Biochemist: What is the starting design, and how does it sit on the target? The target is a WXG100 family type VII secretion target from Eubacterium, possibly one domain of it: MAIGGNIGISSEVLQEKASQFGAKAEEFESLVGEMRNMVNSLEEGWAGNAFQSFVTQFEGLEPSFNATRDLIIQIQQALINAEASYTEFDQQMASAGR

The starting binder is a 79-residue minibinder: MAKKKIKKSEFEEEEEELEKIKEKLPGDDFDEILDAALDAIDKAMDSFKKGKLLSEESLETQQKGLKLVLEEIEKKLKE

The two are predicted to dock like this:
Amino acid sequence: MAIGGNIGISSEVLQEKASQFGAKAEEFESLVGEMRNMVNSLEEGWAGNAFQSFVTQFEGLEPSFNATRDLIIQIQQALINAEASYTEFDQQMASAGR
Amino acid sequence: MAKKKIKKSEFEEEEEELEKIKEKLPGDDFDEILDAALDAIDKAMDSFKKGKLLSEESLETQQKGLKLVLEEIEKKLKE
Repeated sequence: MAIGGNIGISSEVLQEKASQFGAKAEEFESLVGEMRNMVNSLEEGWAGNAFQSFVTQFEGLEPSFNATRDLIIQIQQALINAEASYTEFDQQMASAGR
Repeated sequence: MAKKKIKKSEFEEEEEELEKIKEKLPGDDFDEILDAALDAIDKAMDSFKKGKLLSEESLETQQKGLKLVLEEIEKKLKE
């Protein structure tokens, strides 16, 4: 069991949170991908004016979807880095005590 | 009849989630800040699954909250 230092959170909890953010990023990307597949399928069939408005809105929002996903991934990576730093600190303390 | 209230209420719910993140950042338990961010992401995805397109404004609001969380994590790593 690693002792959490300056953040006030244990290494195990950091790992759990990083996994949760990673899972959320994957879920978010999957939902956007499902919407893209739906849009592509309907464009081939041409469903009408209401559908075309939906397609235009989705395509305009896609960069914002990607930016949101990227931020979730950056949070995941920051938590992974924090956990790795605590592990290195614990190992150094153990070595120094020998 | 109540469309403005309903629209305003849904937008206000997203603003309330952002305010909760902002309120928790200064001096709050870091674990709770992470949980609030996860909850905000879940609520955004739930709206998405119900066939509501997220507005650009709503996505920008969520991005601001996530940036605050990222900044707090990086700040604590420097300590």

Structural biologist: Every structure and binding outcome here is a computational prediction, with no assay behind it. The binder lays its second and third helices along a mostly helical, hydrophobic face. In helix 2, Leu34, Ala37, Leu38 and Ile41 gather around target Phe21, while nearby aspartates pair with target Lys17 and Lys24. Helix 3 runs along target Thr68, Leu71 and Ile75.

Biochemist: The first step changes binder leucine 34 to lysine, phenylalanine 48 to histidine and glutamine 63 to methionine. Leu34 touches target Lys17, Phe21 and Leu79, Phe48 meets target Leu31 and Phe65, and Gln63 hydrogen-bonds to target Ser64 and Thr68. Are these worth keeping?

Structural biologist: No, predicted binding declines sharply, and no reliable pose emerges. Putting polar groups at two hydrophobic contacts is a plausible cause, but the substitutions can't be judged separately.

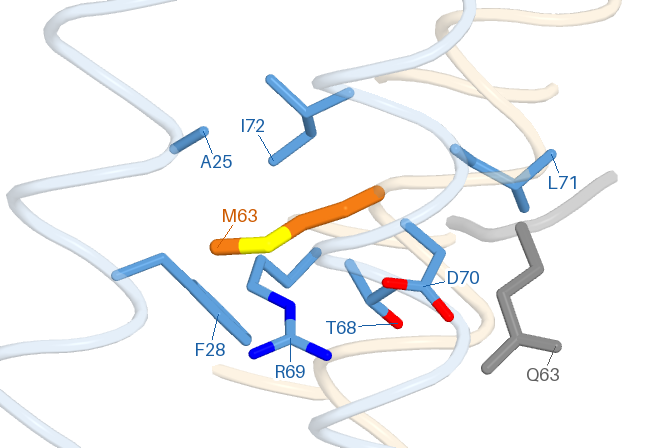
Glutamine 63 to methionine, overlaid on the earlier pose, with the old side chain gray, the new one orange, and target residues including Thr68 and Leu71 blue. Throughout, dashed lines are the polar contacts of just the one model drawn; the text follows the consensus of the predictions, so the two can differ.

Biochemist: Next come phenylalanine 30 to methionine, serine 55 to aspartate and glutamate 56 to aspartate. Phe30 rests on target loop residues Ile7 and Ile9, and Glu56 on target Leu61, which Ser55 grazes. Do they help or hurt?

Structural biologist: Neither, really, in the prediction. Met30 keeps both isoleucine contacts, and Asp56 trades its packing for a hydrogen bond to target Ser64, apparently an even exchange.

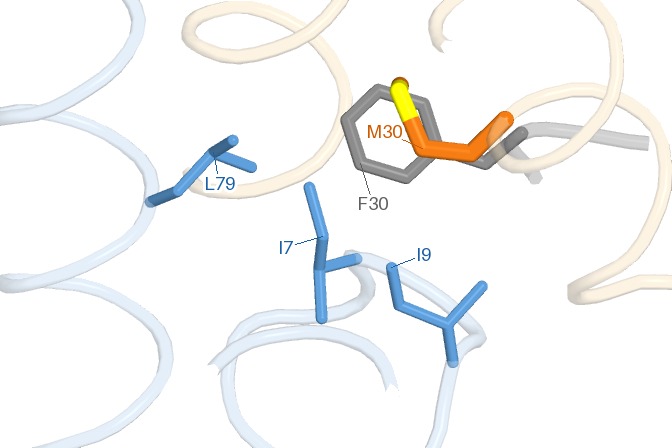
Phenylalanine 30 to methionine, beside target Ile7, Ile9 and Leu79.

Biochemist: Take serine 55 to tryptophan, glutamine 62 to tyrosine and leucine 77 to phenylalanine. Ser55 and Gln62 only brush target Leu61 and Thr68 respectively, while Leu77 sits against target Ala82. Does this bind any differently?

Structural biologist: Yes, it is predicted to bind far more weakly. Three bulky aromatics may crowd the interface, though the placement is too uncertain for contacts to explain it.

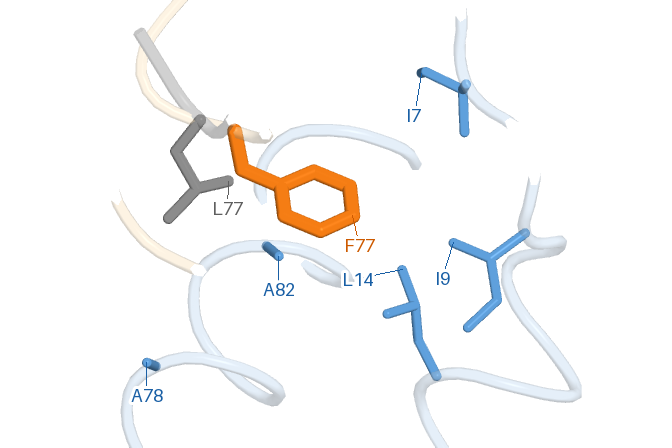
Leucine 77 to phenylalanine, with target Ile7, Ala78 and Ala82.

Biochemist: Binder Asp42 forms a salt bridge with target Lys24 but lies near the like charge of target Glu27. Is aspartate 42 to serine worth adopting?

Structural biologist: Not especially; computed binding barely changes. Ser42 hydrogen-bonds to the same lysine, and relief from repulsion may offset the lost salt bridge.

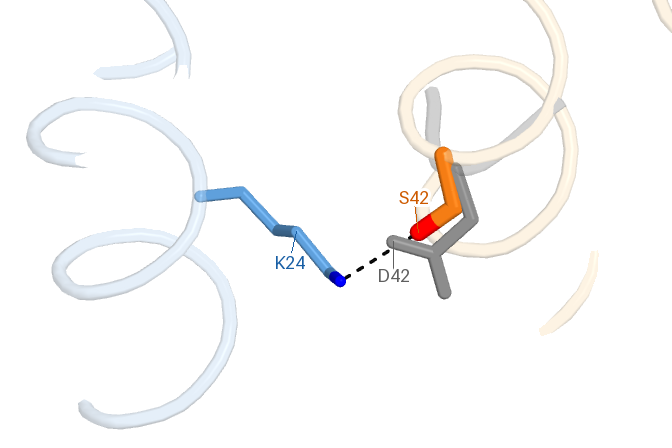
Aspartate 42 to serine, next to target Lys24.

Biochemist: Binder Ala37 lies against target Phe21. Would alanine 37 to aspartate help or hurt?

Structural biologist: It hurts predicted binding. Asp37 still meets the ring, and burying a carboxylate there probably costs hydration without supplying a charged partner. A new contact between binder Leu77 and target Asn81 doesn't make up the difference.

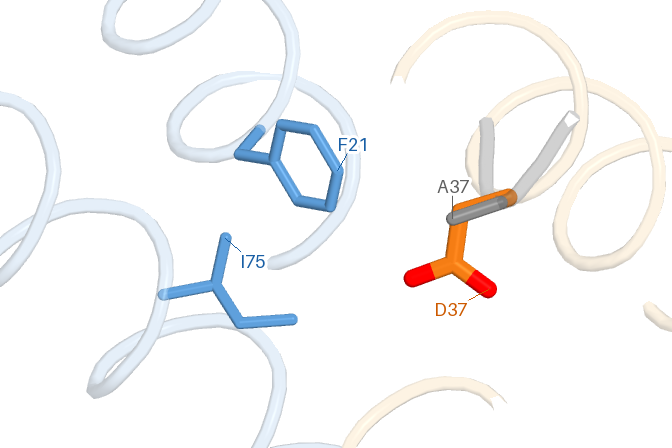
Alanine 37 to aspartate, with target Phe21 and Ile75.

Biochemist: In the binder's loop, Leu53 touches target Phe54. Does leucine 53 to methionine bind differently from the baseline?

Structural biologist: Essentially no differently, as modelled. Met53 keeps that contact and also reaches target Met35, so either hydrophobic side chain seems adequate.

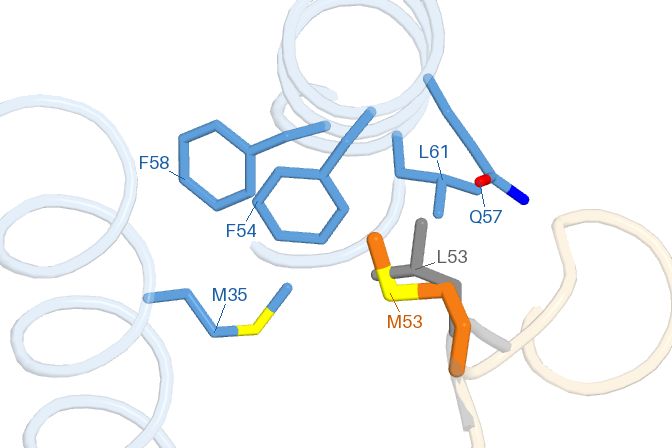
Leucine 53 to methionine, near target Met35, Phe54 and Phe58.

Biochemist: What about glutamine 63 to valine? The glutamine hydrogen-bonds to the target's Thr68 and Ser64 backbone, and leans on its Leu71. Is that one to keep?

Structural biologist: Not especially; expected binding hardly moves. Val63 gives up the hydrogen bonds and fits against target Ala67, Thr68 and Leu71, suggesting that nonpolar packing can stand in for them.

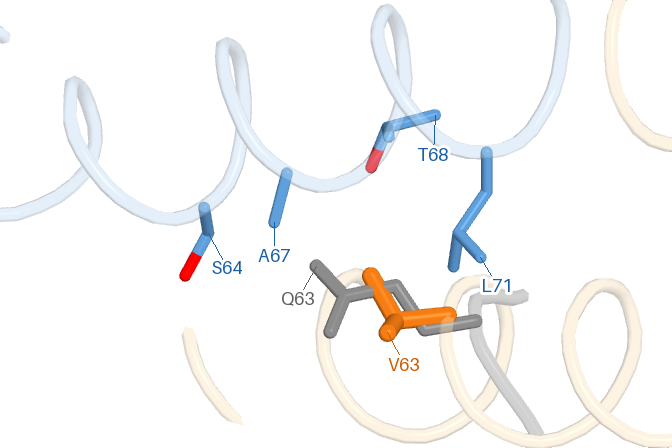
Glutamine 63 to valine, among target Ser64, Ala67, Thr68 and Leu71.

Biochemist: Now aspartate 31 to glycine, aspartate 35 to glutamate and glutamate 79 to arginine. Both aspartates pair with target Lys17, and binder Glu79 makes a backbone hydrogen bond to target Asn6. Help or harm?

Structural biologist: Neither is predicted. Gly31 loses its salt bridge and Arg79 has no lasting contact, but Glu35 still pairs with the lysine. One acidic partner may be enough.

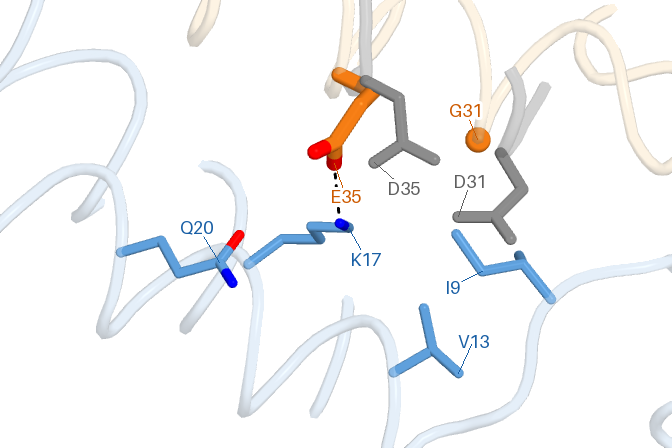
Aspartate 35 to glutamate and aspartate 31 to glycine, with target Ile9 and Lys17.

Biochemist: Binder Leu66, in helix 3, spans target Leu71 and Ile75. Does leucine 66 to tryptophan alter binding?

Structural biologist: Yes, modelled binding is weaker. Trp66 retains target Leu71 but loses Ile75, probably because the broad, rigid ring can't settle where leucine fits.

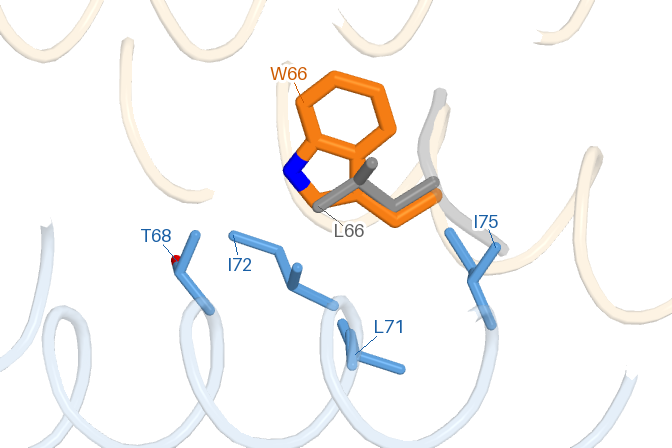
Leucine 66 to tryptophan, facing target Leu71 and Ile75.

Biochemist: This step combines phenylalanine 30 to methionine, leucine 70 to phenylalanine and isoleucine 73 to valine. The originals cover target Ile7 and Ile9, Gln74 and Ile75, and Ala78 and Leu79, respectively. Is it worth adopting?

Structural biologist: Not particularly; predicted binding stays about level. Phe70 adds target Ala78 and Val73 keeps its partners, while Met30 loses target Ile7 and binder Glu56 leaves target Leu61. Gains and losses may cancel.

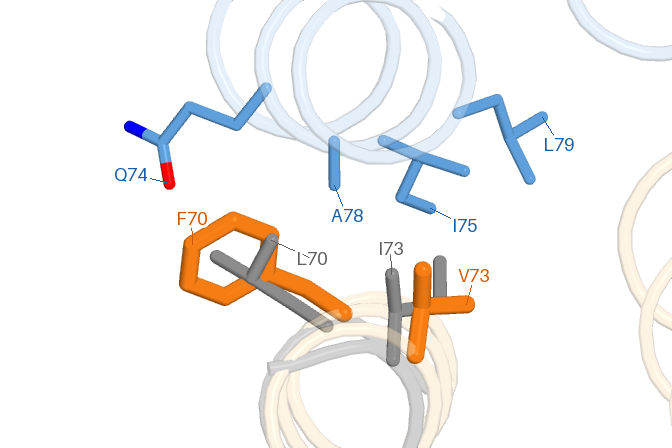
Leucine 70 to phenylalanine and isoleucine 73 to valine, along target Gln74, Ile75, Ala78 and Leu79.

Biochemist: Consider leucine 34 to valine, methionine 45 to leucine and leucine 66 to lysine. Leu34 adjoins target Phe21, Met45 covers target Glu27, Phe28 and Leu31, and Leu66 spans target Leu71 and Ile75. Does the interaction gain or suffer?

Structural biologist: It suffers badly in the prediction, leaving no dependable pose. I suspect the charge of Lys66 facing a hydrophobic patch, but the other substitutions could contribute.

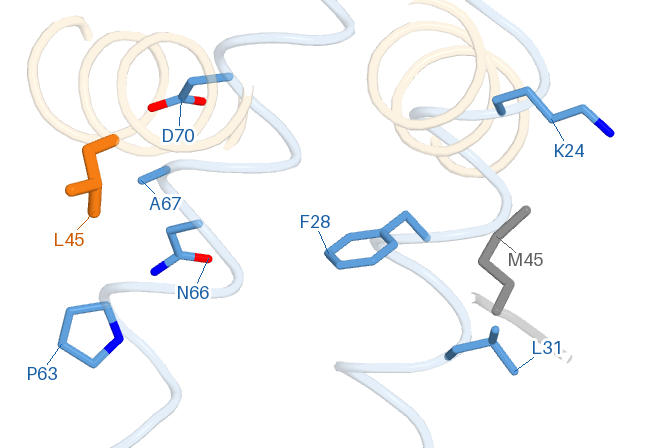
Methionine 45 to leucine, overlaid on the earlier pose, near target Lys24, Phe28 and Leu31.

Biochemist: Binder Lys67 lies along target Leu71. Does lysine 67 to phenylalanine make a difference?

Structural biologist: Essentially none to computed binding. The ring only skims that leucine, so it probably buries little surface.

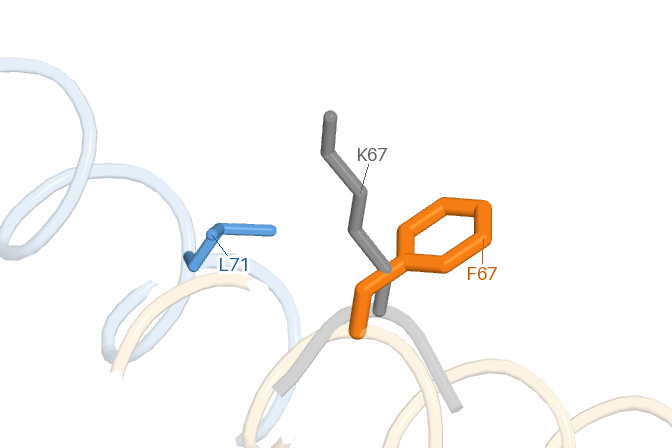
Lysine 67 to phenylalanine, beside target Leu71.

Biochemist: Then leucine 34 to isoleucine, isoleucine 73 to methionine and lysine 76 to arginine. Leu34 and Ile73 share target Leu79 among their contacts, and Lys76 touches target Ile7. Should these stay?

Structural biologist: There's little reason, as predicted binding is much the same. Ile34 keeps target Lys17 and Phe21 but loses Leu79, Met73 adds target Ile75, and Arg76 merely grazes the target loop. Binder Glu56 also leaves target Leu61. These conservative swaps seem tolerated, and the starting design remains the baseline.

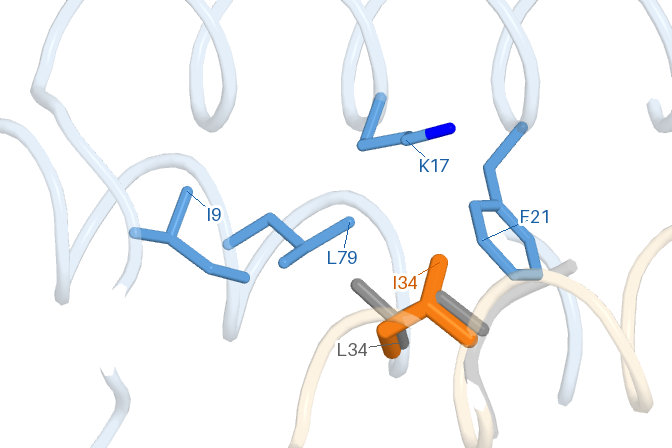
Leucine 34 to isoleucine, with target Lys17, Phe21 and Leu79.

Biochemist: Binder Phe48, late in helix 2, contacts target Leu31 and Phe65. Would phenylalanine 48 to leucine help or hurt?

Structural biologist: It helps predicted binding and becomes the baseline. Leu48 keeps both partners and adds target Phe28 and Met35, although binder Glu56 loses target Leu61. The smaller, branched side chain probably nests in this hydrophobic cluster better than a flat ring.

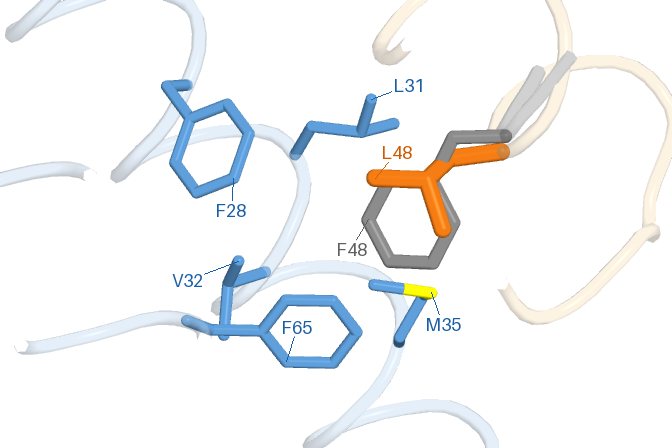
Phenylalanine 48 to leucine, among target Phe28, Leu31, Met35 and Phe65.

Biochemist: On that baseline come glutamine 62 to leucine, valine 69 to threonine and glutamate 79 to serine. Gln62 brushes target Thr68, Val69 meets target Ile75, and Glu79 now has no stable contact. Is binding any different?

Structural biologist: Yes, it is predicted to be stronger, and all three carry forward. Leu62 settles against target Thr68, Thr69 retains target Ile75, and Ser79 just reaches target Asn6. The firmer packing of Leu62 could explain the gain, but no variant isolates it.

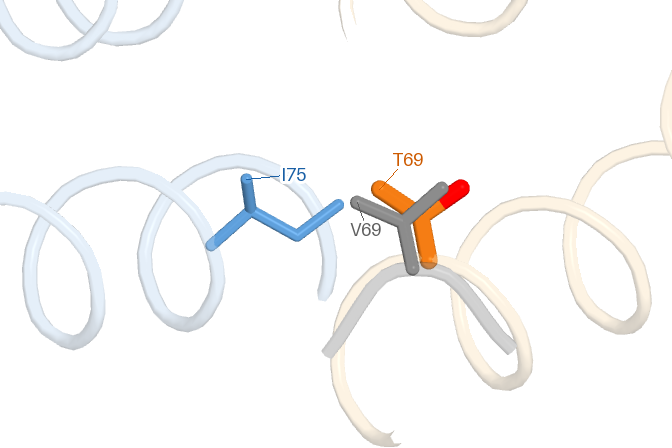
Valine 69 to threonine, against target Ile75.

Biochemist: Next are alanine 44 to isoleucine, leucine 54 to proline and lysine 67 to glutamine. Ala44 has no consistent partner, binder Leu54 grazes target Leu61, and Lys67 rests on target Leu71. Are they worth keeping?

Structural biologist: Yes, modelled binding improves, and they join the baseline. Ile44 lightly touches target Phe28, Pro54 sits on target Phe65, and Gln67 hardly reaches target Leu71. Binder Leu53 also gains target Phe58 and Phe65. Proline may hold the loop in a shape that packs better, though the credit belongs to the set.

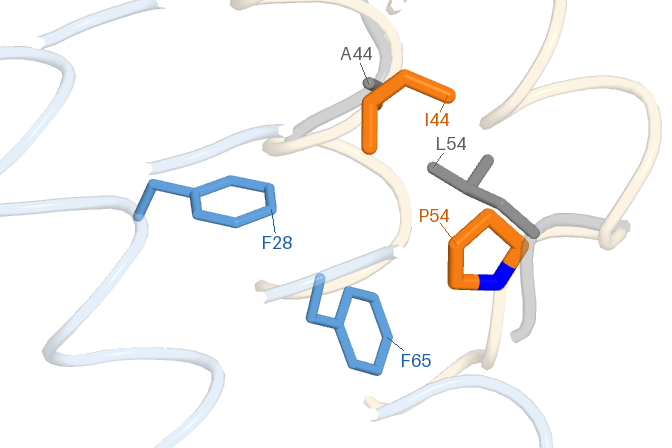
Leucine 54 to proline and alanine 44 to isoleucine, with target Phe28 and Phe65.

Biochemist: How about phenylalanine 30 to leucine, methionine 45 to isoleucine and serine 47 to alanine? Phe30 covers target Ile7 and Ile9, Met45 covers target Glu27, Phe28 and Leu31, and Ser47 has no regular contact. Help or hurt?

Structural biologist: Neither, by the prediction. Leu30 keeps only target Ile9, Ile45 exchanges target Leu31 for Lys24, and Ala47 stays uninvolved. Enough hydrophobic contact presumably survives.

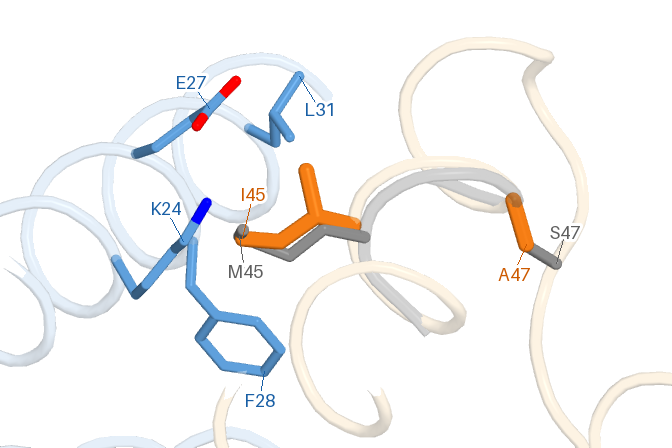
Methionine 45 to isoleucine and serine 47 to alanine, near target Lys24, Glu27, Phe28 and Leu31.

Biochemist: Another step joins methionine 45 to isoleucine with lysine 7 to glutamine and leucine 77 to alanine. Met45 starts with the same partners, binder Lys7 in helix 1 has no persistent contact, and Leu77 meets target Ala82. Does binding differ from the baseline?

Structural biologist: Not appreciably, as computed. Ile45 shifts toward target Lys24 again, Gln7 remains off the interface, and Ala77 still touches target Ala82, suggesting that bulk is unnecessary there.

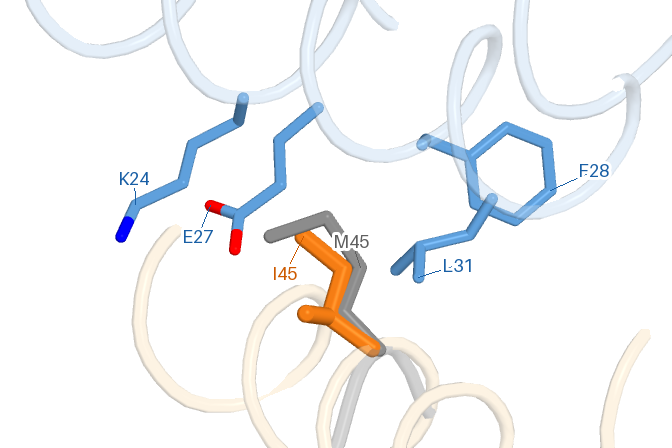
Methionine 45 to isoleucine, with target Lys24, Glu27, Phe28 and Leu31.

Biochemist: Which design comes out best overall?

Structural biologist: The one carrying Leu48, then Leu62, Thr69 and Ser79, then Ile44, Pro54 and Gln67. It is predicted to bind far better than the start, and its interface is modelled with confidence. Its sequence is: MAKKKIKKSEFEEEEEELEKIKEKLPGDDFDEILDAALDAIDKIMDSLKKGKLPSEESLETLQKGLQLTLEEIEKKLKS

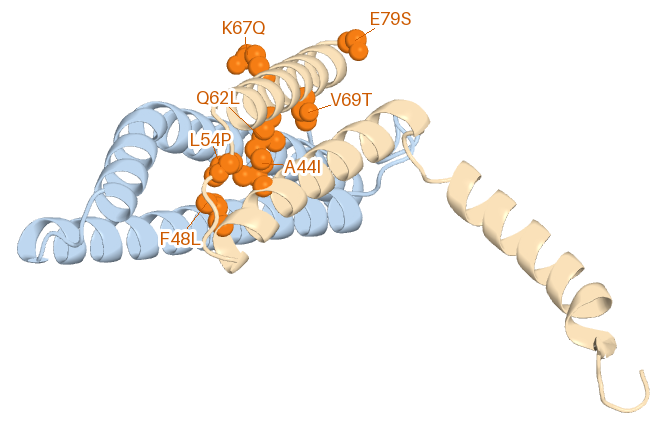
The whole final complex, with the target pale blue, the binder pale orange, and side chains that differ from the start as orange spheres.

Biochemist: So what does this target want from a binder?

Structural biologist: The predictions favor a continuous, closely fitting hydrophobic face. On binder helix 2, that means aliphatic residues at 34, 38 and 41 and alanine at 37 around target Phe21, methionine or isoleucine at 45, and leucine at 48 among target Phe28, Leu31, Met35 and Phe65. On helix 3, it means leucine at 66 and hydrophobic residues at 70 and 73, following the target from Leu71 to Leu79. Binder Leu62 and the loop's Pro54, beside Leu53, extend this face, though each is supported only in combination.

At the edges, the favored design keeps acidic partners for target Lys17 and Lys24, but individual polar contacts at binder 31, 42 and 63 appear replaceable. The predictions argue against aspartate at 37 and tryptophan at 66 and, less directly, against lysine within the hydrophobic face or several added aromatics at once.